The target is a DUF952 domain-containing protein, and the binder is an antibody Fv modelled against a site where a short helix runs through a loop into a strand.

Target sequence: MSESRRVPERAGGAPAERIYHLTTPGEWAAATAEGAYRFSTRDRTLEEVGFVHCGHREQVLEVAERLYADSAELVLLVIDPGRLGSRVREENLEGGTELYPHVYGPLDLAAVTEAIPIRRESSGPFRLPADL

Starting design: VH: QVQLQQWGAGLLKPSETLSLTCGVYGESISDYDWSWVRQPPGKRLEWIGEITKDGRTYYHPSLKSRVTISLDMSKNQFSLNLTSVTAADTAVYFCARMYSLEEEEDQPWGQGTLVTVSS VL: DIQMTQSPSFVSASVGDRVTITCRASQGLNIRLAWYQQKPGKAPKLVIYAASNLLSGVPSRFSGSGSGTEFTLTISSLQPEDFATYYCQHDSNYISFGQGTKLEIK

This is the structural model for those sequences.
Amino acid sequence: MSESRRVPERAGGAPAERIYHLTTPGEWAAATAEGAYRFSTRDRTLEEVGFVHCGHREQVLEVAERLYADSAELVLLVIDPGRLGSRVREENLEGGTELYPHVYGPLDLAAVTEAIPIRRESSGPFRLPADL
Amino acid sequence: QVQLQQWGAGLLKPSETLSLTCGVYGESISDYDWSWVRQPPGKRLEWIGEITKDGRTYYHPSLKSRVTISLDMSKNQFSLNLTSVTAADTAVYFCARMYSLEEEEDQPWGQGTLVTVSS
Amino acid sequence: DIQMTQSPSFVSASVGDRVTITCRASQGLNIRLAWYQQKPGKAPKLVIYAASNLLSGVPSRFSGSGSGTEFTLTISSLQPEDFATYYCQHDSNYISFGQGTKLEIK
Repeated sequence: MSESRRVPERAGGAPAERIYHLTTPGEWAAATAEGAYRFSTRDRTLEEVGFVHCGHREQVLEVAERLYADSAELVLLVIDPGRLGSRVREENLEGGTELYPHVYGPLDLAAVTEAIPIRRESSGPFRLPADL
Repeated sequence: QVQLQQWGAGLLKPSETLSLTCGVYGESISDYDWSWVRQPPGKRLEWIGEITKDGRTYYHPSLKSRVTISLDMSKNQFSLNLTSVTAADTAVYFCARMYSLEEEEDQPWGQGTLVTVSS
Repeated sequence: DIQMTQSPSFVSASVGDRVTITCRASQGLNIRLAWYQQKPGKAPKLVIYAASNLLSGVPSRFSGSGSGTEFTLTISSLQPEDFATYYCQHDSNYISFGQGTKLEIK
């Protein structure tokens, strides 16, 4: 149910489709302190991987459960790709059939339009905000 | 300093495979990413795809099912294959180094090859 | 795909004129935009990269500006050798070009 989602008006253009990134509270805190986000997949850096692993809206929960099954808290970054200074490539480097957006450079913090804490309740799954 | 020279057959019949080669002189092909671009007569430039120095390929979605770009490290060359050509594939084809848009280095282009697909 | 629209499609101008060409993108590009010059029968040549940086060896009468979705190329005093078609190009995802602006002398 992705009915009405408020998208801020960007200067000079139509809204771009958002892309999403799951990170930890610690990584996000480090990124905001440093002024740039330089991580990638769980426990891997941008330098090690070469890009920041991102996803489309419908891929977020599956990635959270697959990669972060033992985590109680994550931060969901909502990213405007039109504000990124780095290239975004739709690709599959993991052997499946789905394409994922990969950002080939640091996430500009100005392109991160929201940083949403998400939690799993007791033995339940992660849940996305209703208005995402 | 860096020069690209390209060659391949310029006249094809429908359904044939277009095959072009680009030789790189003055630099090692393994240090950069390489592109193919085409221009139909009187129309805009169209990027076909690229191959990275580590061999990964990225193709324009409209051409992905028909295009292959390859490296030949031993000859310092890269190539374009485009299968099942039609008259719509008639264009001047260029090889180029385009990936490093942020860098100050020259982005050298090949001389261009007119490929005509007979109707 | 990100659509690139140039305006005007055609400019008729005199030597010494100031010419401005605009490129609009359907989605933000940040500064990932380049300008190319192409003369008939020749490969394109890079003029401006990263929206505003002049490539070494390109005359200083060329300048670029803009970010996001709107960009301009300006030639401050048109010279005879500047007759060409000019293209904007982005590489924010796939690479694509604007439709071109043909610059002719009166």

Binder residues carry H: for the heavy chain or L: for the light, target residues have no prefix, and numbering is sequential along each chain. All structures and changes in binding here are computed, not measured.

At the start, L:Asn30 and L:Arg32 hydrogen-bond to the backbone of Arg83 and Gly85, respectively, while the CDR-L3 backbone bonds to Arg87 and Val88. In CDR-H2, H:Glu50 forms salt bridges with Arg87 and Arg89, H:Arg56 bonds to Tyr104, and H:Tyr58 bonds to Glu91.

## Variant 1: serine to arginine in CDR-L3

L:S92R is predicted to bind more tightly than the starting design and becomes the incumbent. The serine contributes a main-chain hydrogen bond with Val88. Arginine keeps it, lies against Pro81 and Gly82 of the helix, and forms a salt bridge with Glu17. Its reach and charge probably outweigh the packing lost elsewhere, between L:Gln27 and Ala16 and between L:Arg32 and Gly85.

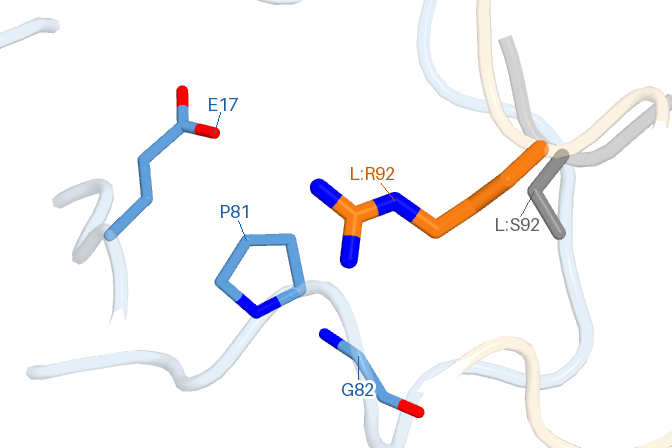
L:S92R, with the old side chain in gray, the new one in orange, and target residues Glu17, Pro81 and Gly82 in blue. Here and below, any dashes link polar atoms that lie close in one sampled model; some don't hold up in repeat predictions, and the text doesn't count them.

## Variant 2: CDR-H2 and CDR-L3 together

H:R56E/L:D91E/L:N93T is expected to be a far weaker binder than the incumbent. Beforehand, H:Arg56 rests on Leu93 and bonds to Tyr104, while L:Asp91 and L:Asn93 hold Arg87 through their backbones. The variant cannot be placed reliably. Reversing a charge near Glu91 could hurt, as could reshaping CDR-L3, but these effects cannot be separated.

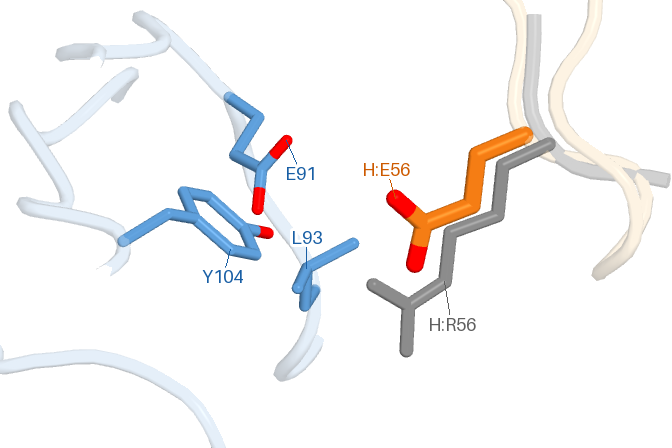
H:R56E superimposed on the incumbent's pose, with Glu91, Leu93 and Tyr104.

## Variant 3: tryptophan in CDR-L1

With L:N30W, predicted binding is much weaker. L:Asn30 fits where the helix ends, making a main-chain hydrogen bond with Gly82, bonding to the Arg83 backbone, and lying against Leu84 and Gly85. Tryptophan yields no dependable pose; its indole is probably too bulky to reproduce that fit.

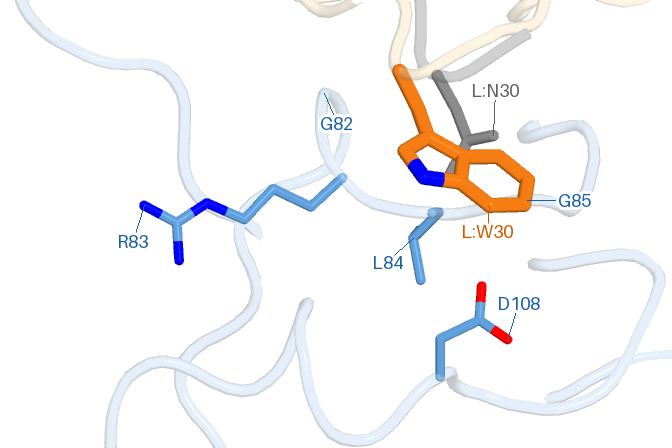
L:N30W beside Gly82, Arg83, Leu84, Gly85 and Asp108.

## Variant 4: amide to acid

L:N30D is predicted to bind far more weakly. Aspartate is nearly the same shape as asparagine, yet the variant's position on the target becomes uncertain. A carboxylate cannot donate a hydrogen bond to the Arg83 backbone as the amide can, and nearby Asp108 may repel it.

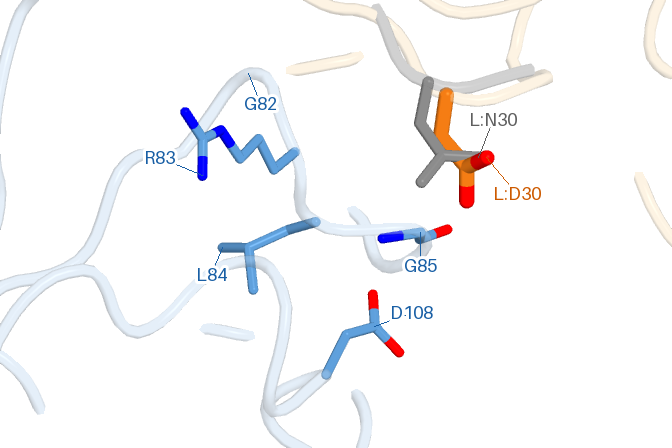
L:N30D overlaid on the incumbent's pose, with Gly82 through Gly85 and Asp108.

## Variant 5: replacements across three loops

H:Y58R/L:N30Q/L:D91G gives a much weaker predicted binder. In the incumbent, H:Tyr58 contacts Arg89 and Glu91, L:Asn30 holds the end of the helix, and the L:Asp91 backbone bonds to Arg87. No trustworthy complex emerges afterward. A positive charge beside Arg89, a longer amide and a more flexible CDR-L3 are all plausible causes.

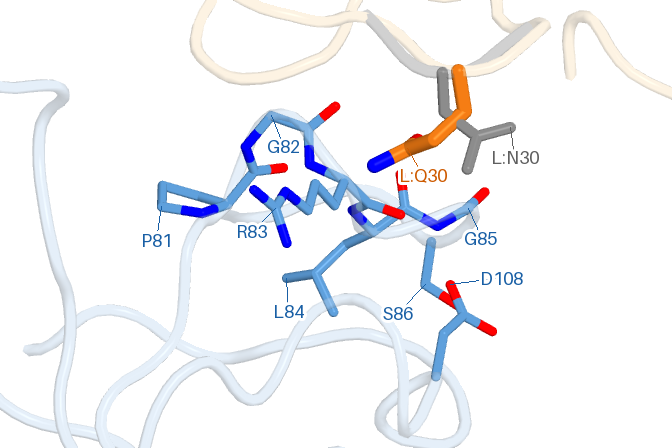
L:N30Q mapped onto the incumbent's pose, with Pro81 through Ser86 and Asp108.

## Variant 6: CDR-H3 and CDR-L1 together

H:L101F/L:G28D/L:R32A is expected to bind far more weakly. H:Leu101 has no persistent target contact and L:Gly28 only grazes Gly82, whereas L:Arg32 bonds to the Gly85 backbone and lies against Arg87. Truncating that arginine is the obvious suspect, but the replacements come together and the new arrangement is unresolved.

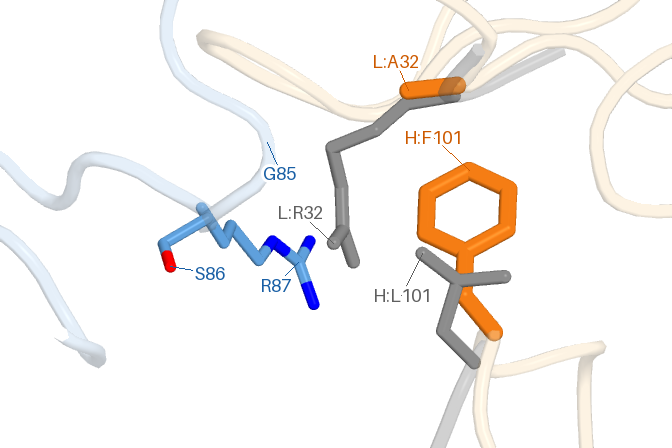
H:L101F/L:R32A superimposed on the incumbent's pose, with Gly85, Ser86 and Arg87.

## Variant 7: charge reversal in CDR-L1

L:R32E alone is expected to make a much weaker binder. An acid next to Arg87 looks attractive on charge, but no reliable pose results. Glutamate is shorter and cannot donate a hydrogen bond to Gly85, which suggests that the arginine's backbone bond and packing matter more than charge pairing here.

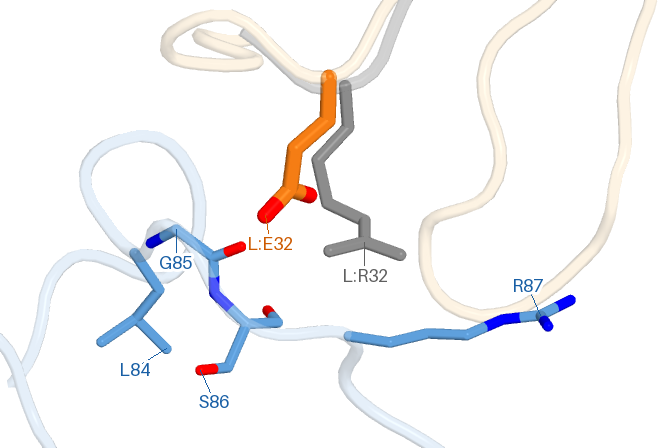
L:R32E overlaid on the incumbent's pose, with Leu84 through Arg87.

## Variant 8: leucine in CDR-L1

Predicted binding falls sharply with L:N30L. Leucine only brushes the stretch from Gly82 to Gly85, without the asparagine's hydrogen bonds or close packing. Since the side chains are similar in size, the likely problem is that exposed target backbone needs a polar partner.

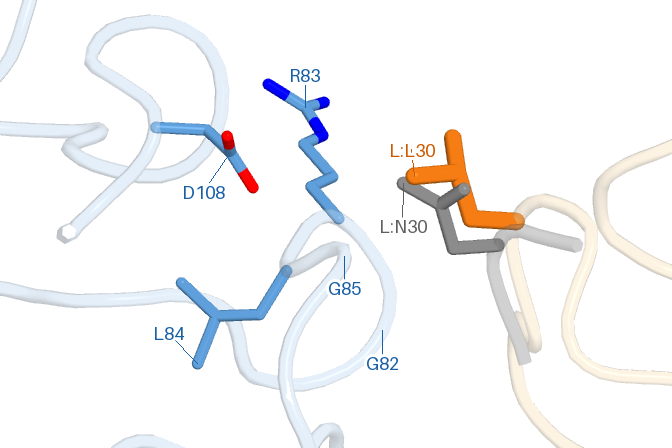
L:N30L next to Gly82 through Gly85 and Asp108.

## Variant 9: around the rim

H:L101D/L:Q27P/L:L29F is predicted to bind much more weakly. H:Leu101 has no lasting partner, while L:Gln27 and L:Leu29 merely skim Glu17 and Gly82, so direct contacts do not explain the result. The variant cannot be positioned with confidence; proline or phenylalanine might distort the loop carrying L:Asn30.

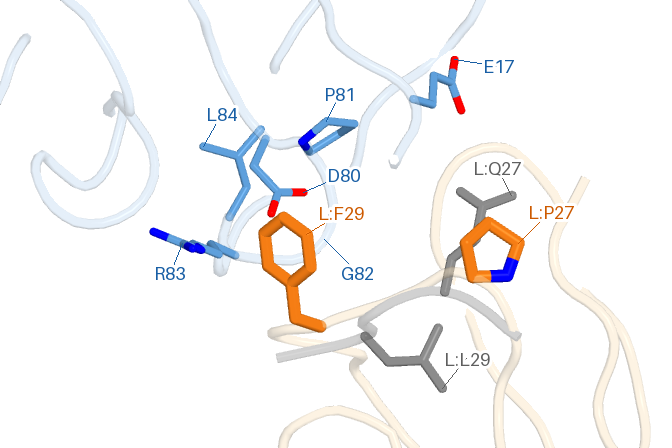
L:Q27P/L:L29F mapped onto the incumbent's pose, with Glu17 and Asp80 through Leu84.

## Variant 10: arginine to tryptophan in CDR-H2

A far weaker binder is expected from H:R56W. Arginine combines packing against Leu93 with a hydrogen bond to Tyr104. Tryptophan could in principle do both, but gives no credible placement, perhaps because its rigid, neutral ring lacks the arginine's flexible reach and charge.

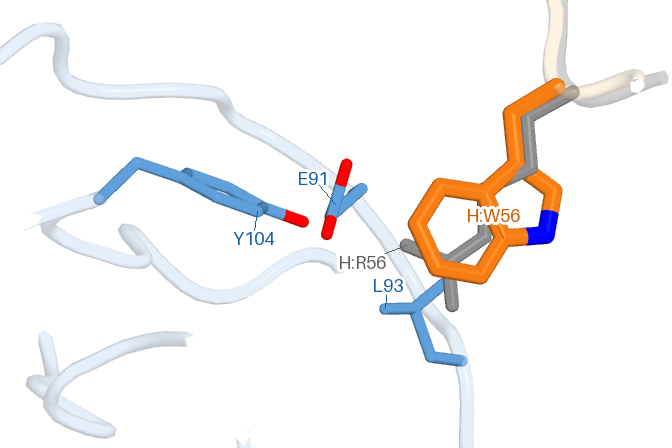
H:R56W superimposed on the incumbent's pose, with Glu91, Leu93 and Tyr104.

## Variant 11: arginine to leucine in CDR-H2

H:R56L is also predicted to bind far more weakly. Leucine might suit Leu93, but its side chain cannot bond to Tyr104, and its actual contacts remain uncertain. Taken with the tryptophan result, this suggests that hydrophobicity alone is insufficient here.

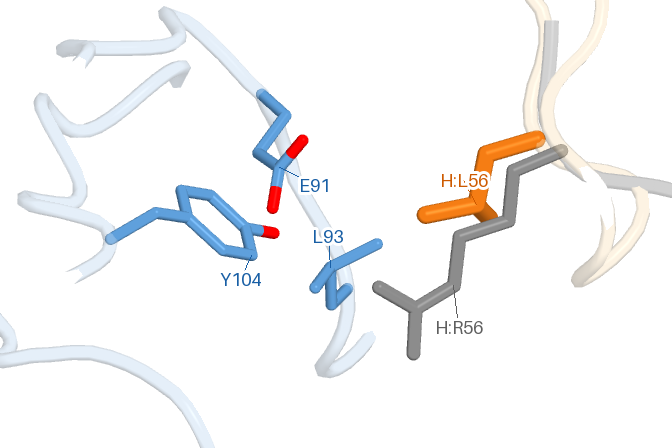
H:R56L overlaid on the incumbent's pose, with Glu91, Leu93 and Tyr104.

## Variant 12: tyrosine to tryptophan in CDR-H2

H:Y58W is expected to be a stronger binder, and it joins L:S92R in the incumbent. Tyrosine lies against Arg89 and bonds to Glu91; tryptophan gives up that bond but covers both Arg87 and Arg89. The broader ring plausibly offers more packing and cation–π interaction. Meanwhile, H:Arg56 gains a salt bridge with Glu91, though it comes close to the like-charged Arg89, and L:Asn30 adds packing against Arg83.

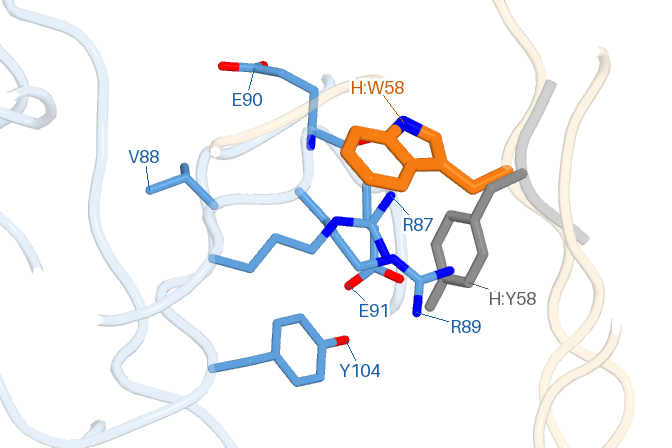
H:Y58W with Arg87 through Glu91 and Tyr104.

## Variant 13: serine in CDR-L1

L:N30S is predicted to bind more weakly than the new incumbent. The hydrogen bonds to Gly82 and Arg83 disappear, leaving only glancing contact with Gly82, Leu84 and Gly85. Serine is polar, but apparently too short to stand in for the amide.

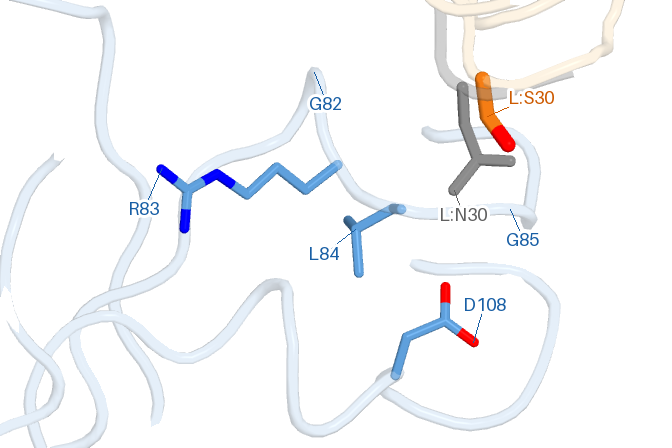
L:N30S beside Gly82 through Gly85 and Asp108.

## Variant 14: CDR-H3 and a shorter CDR-L1 amide

H:M98F/H:L101S/L:Q27N is predicted to bind more tightly, and all three replacements are kept. Where L:Gln27 hardly reaches Glu17, L:Asn27 hydrogen-bonds to it and sits against it. Neither H:Met98 nor H:Phe98 contacts the target consistently, and H:Ser101 loses the leucine's faint contact with Gly85. The Glu17 interaction is the most visible explanation, although indirect effects from CDR-H3 cannot be excluded.

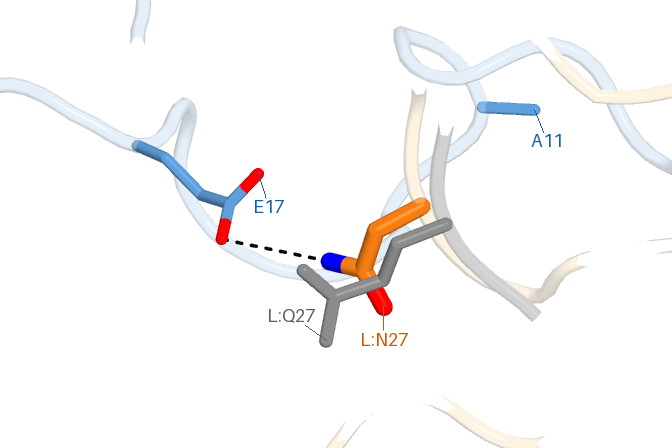
L:Q27N with Ala11 and Glu17.

## What this target wants

The best design overall is variant 14, which carries H:Y58W/H:M98F/H:L101S/L:Q27N/L:S92R. Its interface is confidently modelled, and it is expected to be a far stronger binder than the starting design.

Final sequence: VH: QVQLQQWGAGLLKPSETLSLTCGVYGESISDYDWSWVRQPPGKRLEWIGEITKDGRTWYHPSLKSRVTISLDMSKNQFSLNLTSVTAADTAVYFCARFYSSEEEEDQPWGQGTLVTVSS VL: DIQMTQSPSFVSASVGDRVTITCRASNGLNIRLAWYQQKPGKAPKLVIYAASNLLSGVPSRFSGSGSGTEFTLTISSLQPEDFATYYCQHDRNYISFGQGTKLEIK

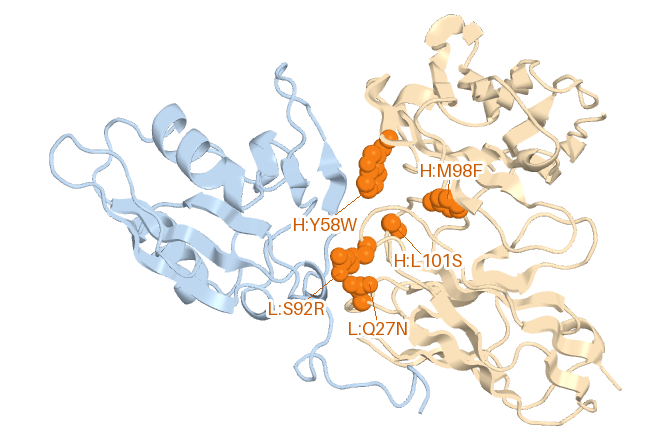
The final complex, with the target in pale blue, the binder in pale orange, and side chains that differ from the start as orange spheres.

The predictions favor a binder that surrounds Arg87 and Arg89 with an acid at H:Glu50, a broad aromatic face at H:Trp58, and backbone hydrogen bonds from L:Asp91 and L:Asn93. The case for H:Glu50 rests on its contacts, since it is never varied. The exposed backbone from Gly82 to Gly85 appears to need hydrogen-bond donors of suitable length, supplied by L:Asn30 and L:Arg32. Glu17 is best served by a long, positive side chain, L:Arg92, possibly helped by the short amide of L:Asn27. Beside Leu93, H:Arg56 is preferred to the alternatives tried, even though packing is its only contact in the final model.

The same predictions argue against making L:Asn30 bulky, acidic, hydrophobic or shorter, against reversing the charge of L:Arg32, and against swapping H:Arg56 for a hydrophobic residue. They favor preserving the bonds to the target's backbone while adding contacts with the charged side chains around them.